Student: The target is a DUF2958 domain-containing protein from Desulfovibrionaceae: MADGFRRHESKMPRLGETDGVPLKDKEIWLHFFRLESDSHWMAAETNGRGLYFGCVVLGGDFDDAEWAYFTLAEMGIAPGLMVLCRKAVKRFEDVTVEVWKGSP

The starting design is a 92-residue minibinder: SEPDRFLRRLFRQLRRYFRAQGTRRGRFIIRVADYIERHLRLYFRNREPFTHLYMALGDGSPKDVSSTSDLSFDLLAQYLNDIADYLERRAQ

Modelled complex:
Amino acid sequence: MADGFRRHESKMPRLGETDGVPLKDKEIWLHFFRLESDSHWMAAETNGRGLYFGCVVLGGDFDDAEWAYFTLAEMGIAPGLMVLCRKAVKRFEDVTVEVWKGSP
Amino acid sequence: SEPDRFLRRLFRQLRRYFRAQGTRRGRFIIRVADYIERHLRLYFRNREPFTHLYMALGDGSPKDVSSTSDLSFDLLAQYLNDIADYLERRAQ
């Protein structure tokens, strides 16, 4: 069984737990990204069973970033997907500095 | 920095290898390699203690990339080919 990033989910807020936190201040625990399409899923909450809530950017379209629910199945665990996990999580605002600056 | 020099050298070799194939697929793989190098550079530059980067390999297993010693020509060449294969299957 692939035990990589899934072991980090136990510490994440559950769905709805950060409702009182402004989006810019929500902590990002898992950052999924697909290199060939410059797509990103920055997860703040999870149900522990492959459903997440976070910020989604598709195809490098950073102007149309959207907070949404998304699934493991939707992202696809396939070559080209990478997942960044931090023990010391960052606020979404700080993650956007890294992600948006890294775009050419 | 040492990670930047390592990555530059490694990806130069990868791009040379795929360019030598002289194919549209090889040129596409080179573009993907550019994206991978950029993200790996960002990861190593901004790395905090106990941060993990996982690559989804062709067999579905995650590869934990904790240092440049976890990366090799053979690993990345296979990863790049697997990406191209995956995308070709989706197009059919």
């Amino acid at each position: 069984m692939a035990d990589g990033f899934r072991r980090h989910e136990s510490k994440m807020p559950r769905l709805g737990e950060t409702d009182g936190v402004p989006l810019k201040d929500k902590e990002i625990w898992l950052h999924f990204f697909r290199l060939e399409s410059d797509s990103h899923w920055m997860a703040a909450e999870t149900n522990g069973r492959g459903l997440y809530f976070g910020c989604v950017v598709l195809g490098g379209d950073f102007d149309d970033a959207e907070w949404a629910y998304f699934t493991l199945a939707e992202m696809g665990i396939a070559p080209g997907l990478m997942v960044l996990c931090r023990k010391a999580v960052k606020r979404f605002e700080d993650v956007t500095v890294e992600v948006w600056k890294g775009s050419p | 920095s040492e990670p930047d020099r390592f990555l530059r050298r490694l990806f130069r070799q990868l791009r040379r290898y795929f360019r030598a194939q002289g194919t549209r697929r090889g040129r596409f793989i080179i573009r993907v390699a550019d994206y991978i190098e950029r993200h790996l550079r960002l990861y190593f530059r901004n790395r905090e203690p106990f941060t993990h980067l996982y690559m989804a390999l062709g067999d579905g297993s995650p590869k934990d990339v904790s240092s440049t010693s976890d990366l090799s020509f053979d690993l990345l060449a296979q990863y790049l080919n697997d990406i191209a294969d995956y995308l070709e299957r989706r197009a059919q």

How does it sit?

Tutor: All structures and outcomes here are computed predictions, not measurements. The binder's first strand pairs with target Leu81, Val83 and Cys85 through backbone hydrogen bonds. Its second helix covers target Phe33 and Leu35, and its third rests on the target loop around Pro79.

Student: What does His52→Leu/Ala56→Trp do in that strand?

Tutor: His52 touches target His8; Ala56 meets target Ile77, Ala78 and Leu81. Predicted affinity is about the same, so the baseline stays. Trp56 reaches target Phe5, Met82 and Val83, while Leu52 leaves the target histidine; gains and losses may cancel.

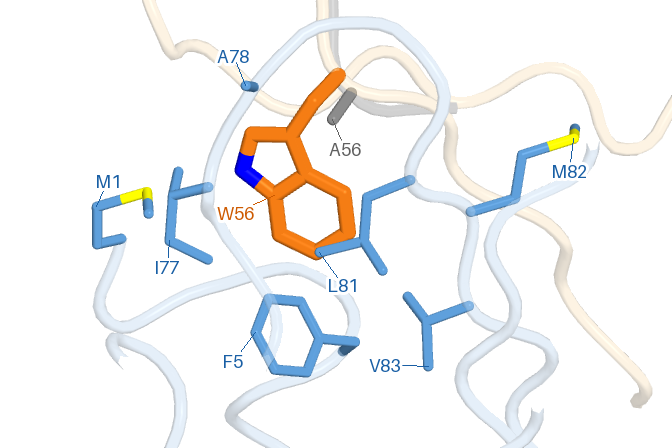
Ala56→Trp near target Phe5, Ile77 and Leu81, with the old side chain gray, the new orange and target residues blue. Each close-up shows one of several predicted models, with close polar atoms joined by dashes; the discussion ignores those that don't recur across predictions.

Student: And Thr51→Asp?

Tutor: This loop threonine leans on target Leu84. The modelled interface improves, making this variant the baseline. Asp51 hydrogen-bonds to the backbone of target Lys87 and touches target Arg86, so a short acidic group seems to suit this basic loop.

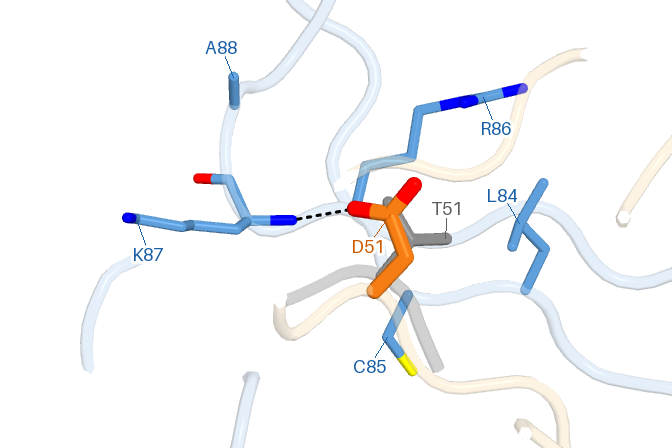
Thr51→Asp beside target Leu84, Arg86 and Lys87.

Student: What about Asp51→Glu?

Tutor: Asp51 holds those two target residues, and lengthening it lowers predicted affinity. Glu51 forms a salt bridge with target Arg86 but loses the backbone hydrogen bond, which probably matters more.

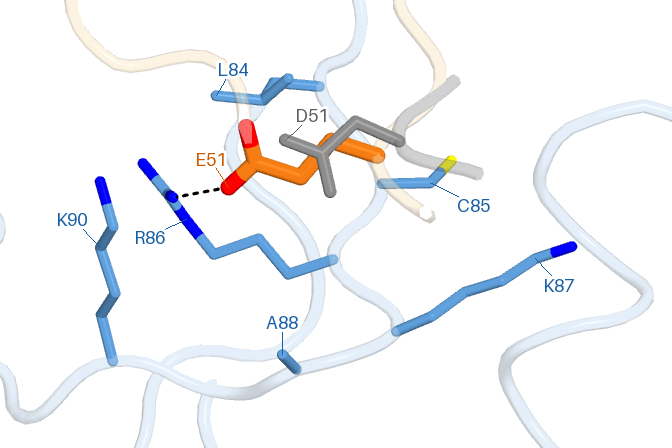
Asp51→Glu beside target Arg86 and Lys87.

Student: How does Phe50→Gln/His52→Ser fare?

Tutor: Loop residue Phe50 lies against target Lys87, and His52 against target His8. The modelled interface holds level, and neither mutation is kept. Gln50 hydrogen-bonds to the lysine, while Ser52 retains the strand pairing, which needs no ring.

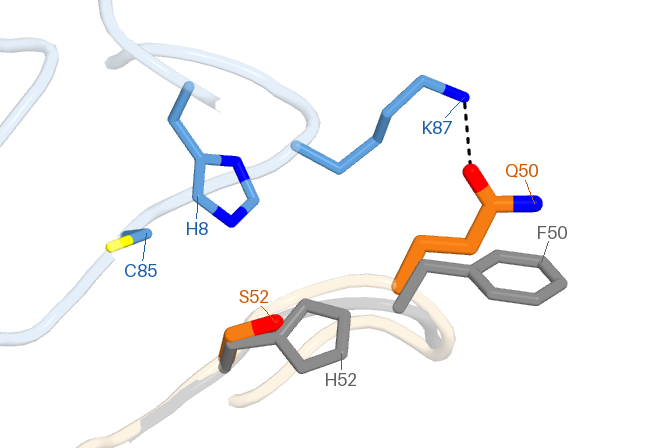
Phe50→Gln/His52→Ser with target His8, Cys85 and Lys87.

Student: And Leu53→Val?

Tutor: Leu53 extends from the first strand to target Met82 and Leu84. Predicted affinity is lower. Valine keeps only the leucine contact, apparently too short to span this hydrophobic patch, and binder Asp51 loses its hydrogen bond.

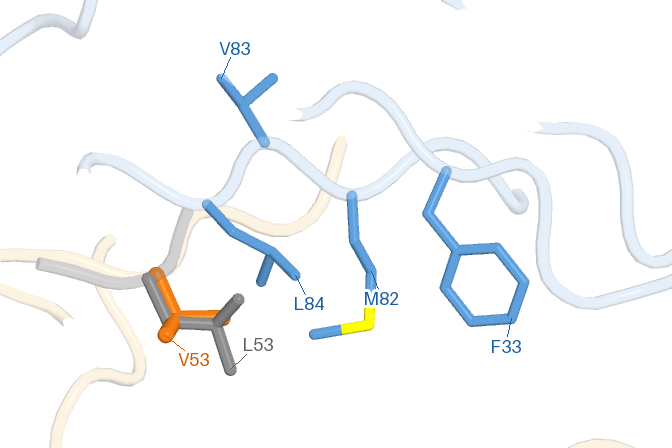
Leu53→Val facing target Phe33, Met82 and Leu84.

Student: What happens with Pro49→Arg?

Tutor: This loop proline only grazes target Lys87. The modelled interface deteriorates. Arg49 makes a salt bridge with target Glu98 but approaches target Lys90, and neighboring contacts shift. Charge repulsion or loop rearrangement could be responsible.

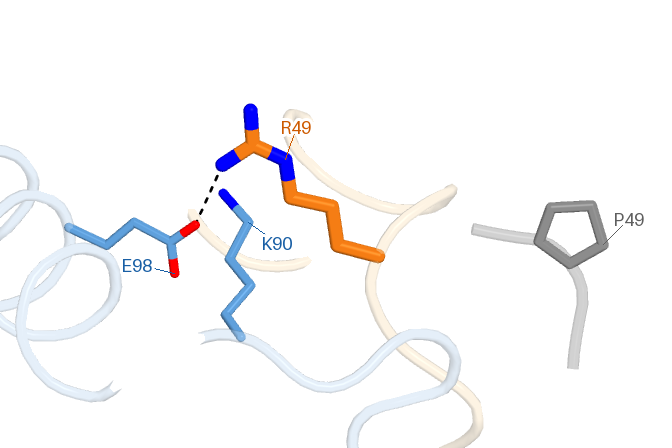
Pro49→Arg near target Lys90 and Glu98, with the old binder laid onto the new pose.

Student: And Met55→Lys?

Tutor: Met55, in the first strand, rests against target Met82. Predicted affinity is far lower. The variant has no reliable placement, so new contacts are unknown; a charge is plausibly costly beside this nonpolar surface.

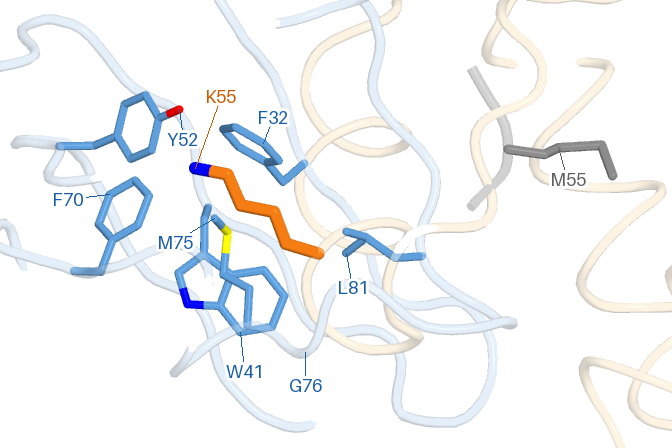
Met55→Lys laid onto the earlier design's pose, with target Phe32, Trp41 and Leu81.

Student: What does Pro62→Leu do?

Tutor: In the baseline, this second-strand proline touches target Asp3. Predicted affinity is higher, and the mutation is carried forward. Leu62 reaches target Phe5 and Ile77, hydrophobic packing that seems to outweigh the binder's lost contacts with target His8.

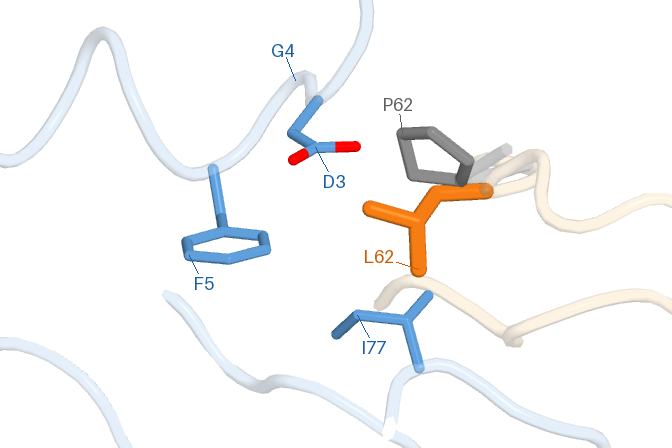
Pro62→Leu among target Asp3, Phe5 and Ile77.

Student: And Phe50→Gly?

Tutor: That removes the ring lying on target Lys87. The modelled interface improves, and glycine joins the baseline. It only skims target Cys85 and Lys87, so contacts don't explain the gain; perhaps the loop bends more easily.

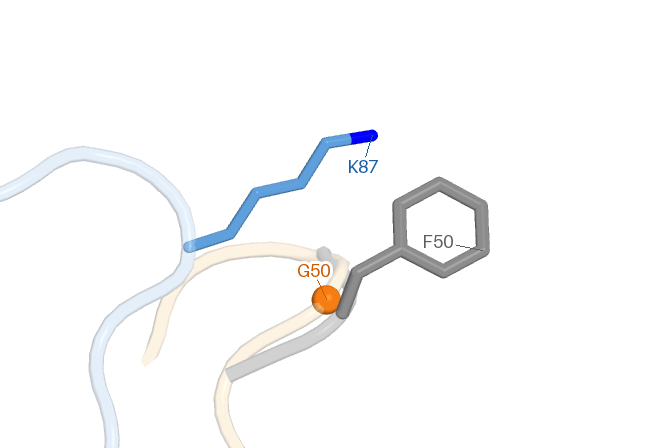
Phe50→Gly next to target Lys87.

Student: How about Pro49→Val?

Tutor: Pro49 still scarcely meets target Lys87. Predicted affinity hardly moves, so proline stays. Valine is equally peripheral, suggesting that arginine's cost comes from its own side chain more than from losing proline.

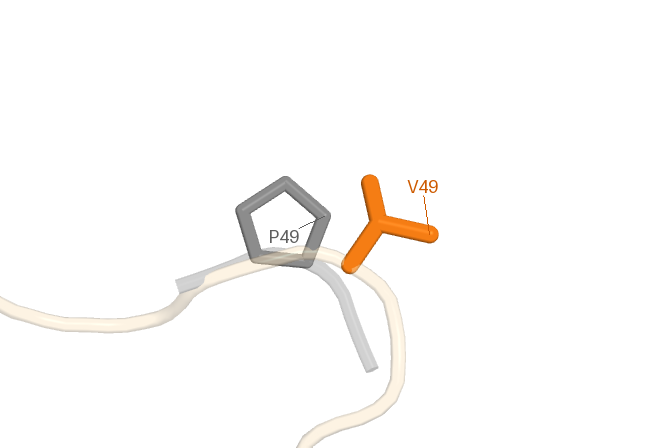
Pro49→Val, with no target residue close enough to draw.

Student: And Tyr54→Arg?

Tutor: From the first strand, Tyr54 contacts target Gly4, Phe5 and Cys85 and hydrogen-bonds to target Arg7. The modelled interface deteriorates sharply. Arg54 keeps the strand pairing and bonds to the glycine's backbone, but leaves the other three residues. Lost aromatic packing is a likely cause, perhaps compounded by positive charge near target Arg7.

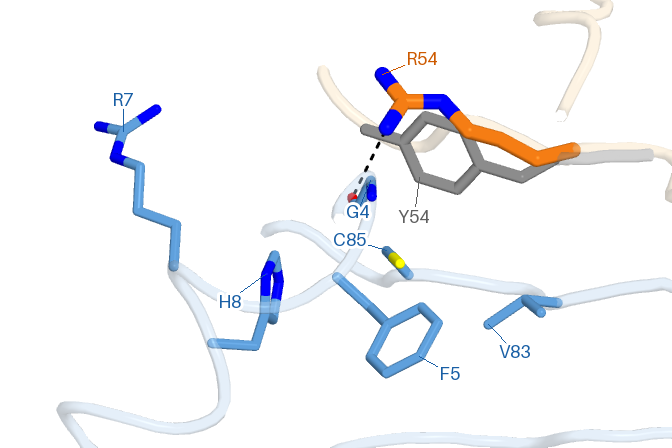
Tyr54→Arg among target Gly4, Phe5, Arg7 and Cys85.

Student: What about Ile83→Val?

Tutor: Ile83, on the third helix, covers target Pro79 and Gly80. Predicted affinity is similar, and the baseline stands. Valine retains the proline contact, which may be enough.

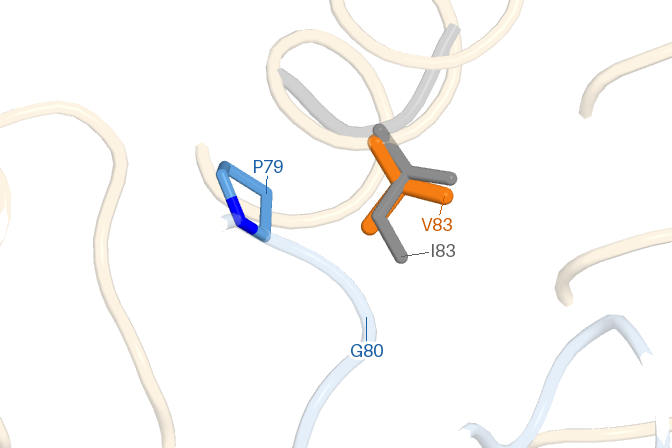
Ile83→Val against target Pro79 and Gly80.

Student: And Ile36→Leu?

Tutor: Ile36, on the second helix, meets target Leu35. This variant has higher predicted affinity and becomes the baseline. Leu36 keeps that contact and adds target Met82; branching farther from the backbone probably fits the patch better.

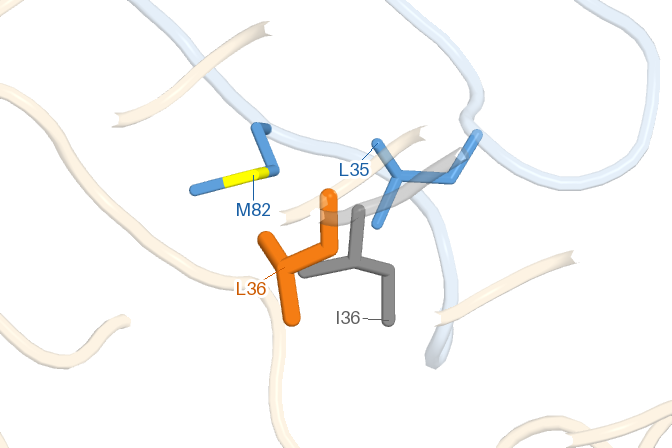
Ile36→Leu with target Leu35 and Met82.

Student: How does Glu48→Trp fare?

Tutor: This loop glutamate just brushes target Ala88. The modelled interface is no better or worse, so Glu48 remains. Tryptophan settles against the alanine, probably too small a surface to reward a large ring.

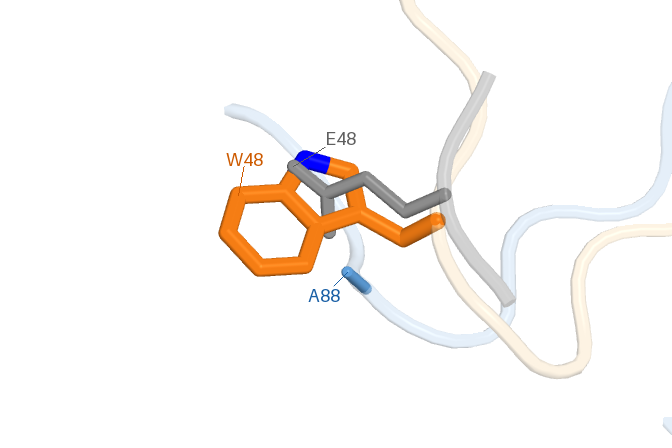
Glu48→Trp beside target Ala88.

Student: And Leu57→Met?

Tutor: Leu57 ends the first strand, in marginal contact with target Pro79. Predicted affinity is essentially unchanged, and leucine stays. Methionine engages no further, so the position appears to offer little direct contact.

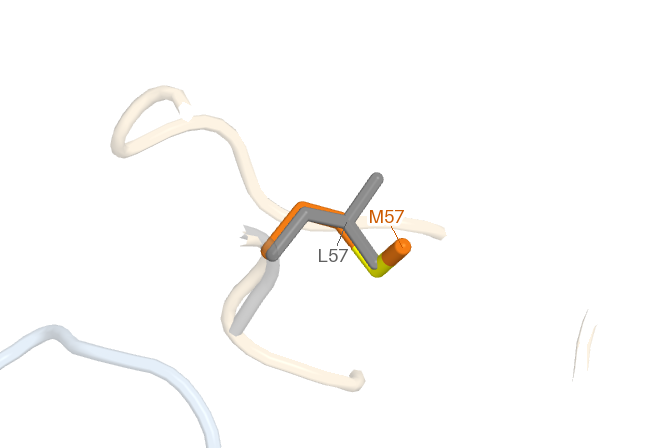
Leu57→Met, with no target residue near enough to show.

Student: What does Ala56→Val do?

Tutor: Ala56 sits against target Ile77, Ala78 and Leu81. The modelled interface is comparable, leaving the baseline as it is. Valine keeps the same partners and backbone bond, suggesting room for bulk but little benefit from it.

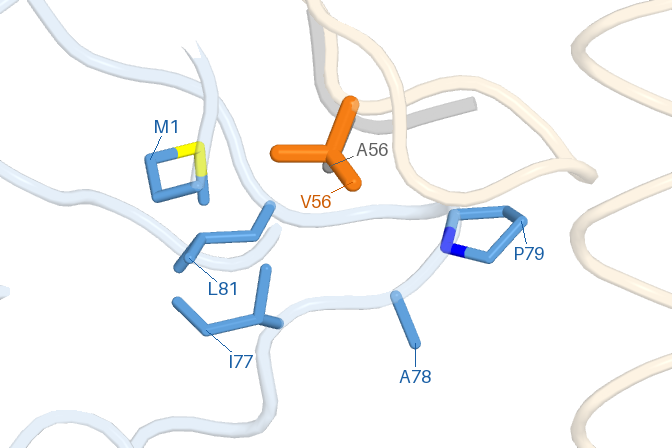
Ala56→Val among target Ile77, Ala78 and Leu81.

Student: And Tyr35→Asn/Gly58→Pro?

Tutor: Tyr35, on the second helix, touches target Pro104, while loop residue Gly58 hardly reaches target Pro79. Predicted affinity is higher, and both mutations are kept. Asn35 hydrogen-bonds to target Asp38 and the backbone of target Leu35; Pro58 nestles against target Pro79 and may stiffen its own loop. Either or both could account for the gain.

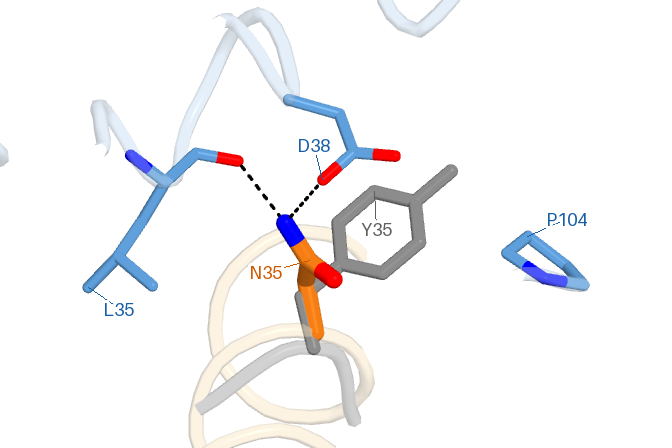
Tyr35→Asn near target Leu35, Asp38 and Pro104.

Student: Which design is best overall?

Tutor: The one carrying Tyr35→Asn/Ile36→Leu/Phe50→Gly/Thr51→Asp/Gly58→Pro/Pro62→Leu. Its interface is confidently modelled, and its predicted affinity is far higher than the starting design's.

Its sequence is: SEPDRFLRRLFRQLRRYFRAQGTRRGRFIIRVADNLERHLRLYFRNREPGDHLYMALPDGSLKDVSSTSDLSFDLLAQYLNDIADYLERRAQ

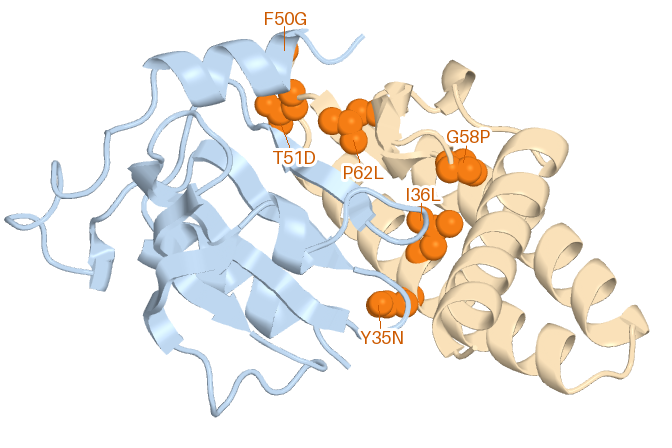
The final complex, with the target pale blue, the binder pale orange and side chains that differ from the start as orange spheres.

Student: So what does this target want from a binder?

Tutor: The predictions favor a strand paired along target Leu81 to Cys85, with leucine's reach at binder position 53, an aromatic ring at 54 and a nonpolar residue at 55. Around it, they favor Leu36 against target Leu35 and Met82, Leu62 against target Phe5, and a loop with Gly50 and the short Asp51 bonding to the target backbone. Asn35 and Pro58 are supported only as a pair.

They disfavor arginine at binder positions 49 and 54, lysine at 55, shortening Leu53 and lengthening Asp51. Extra bulk at 48 or 56 brings no clear predicted gain, and a new salt bridge need not repay the contacts it displaces.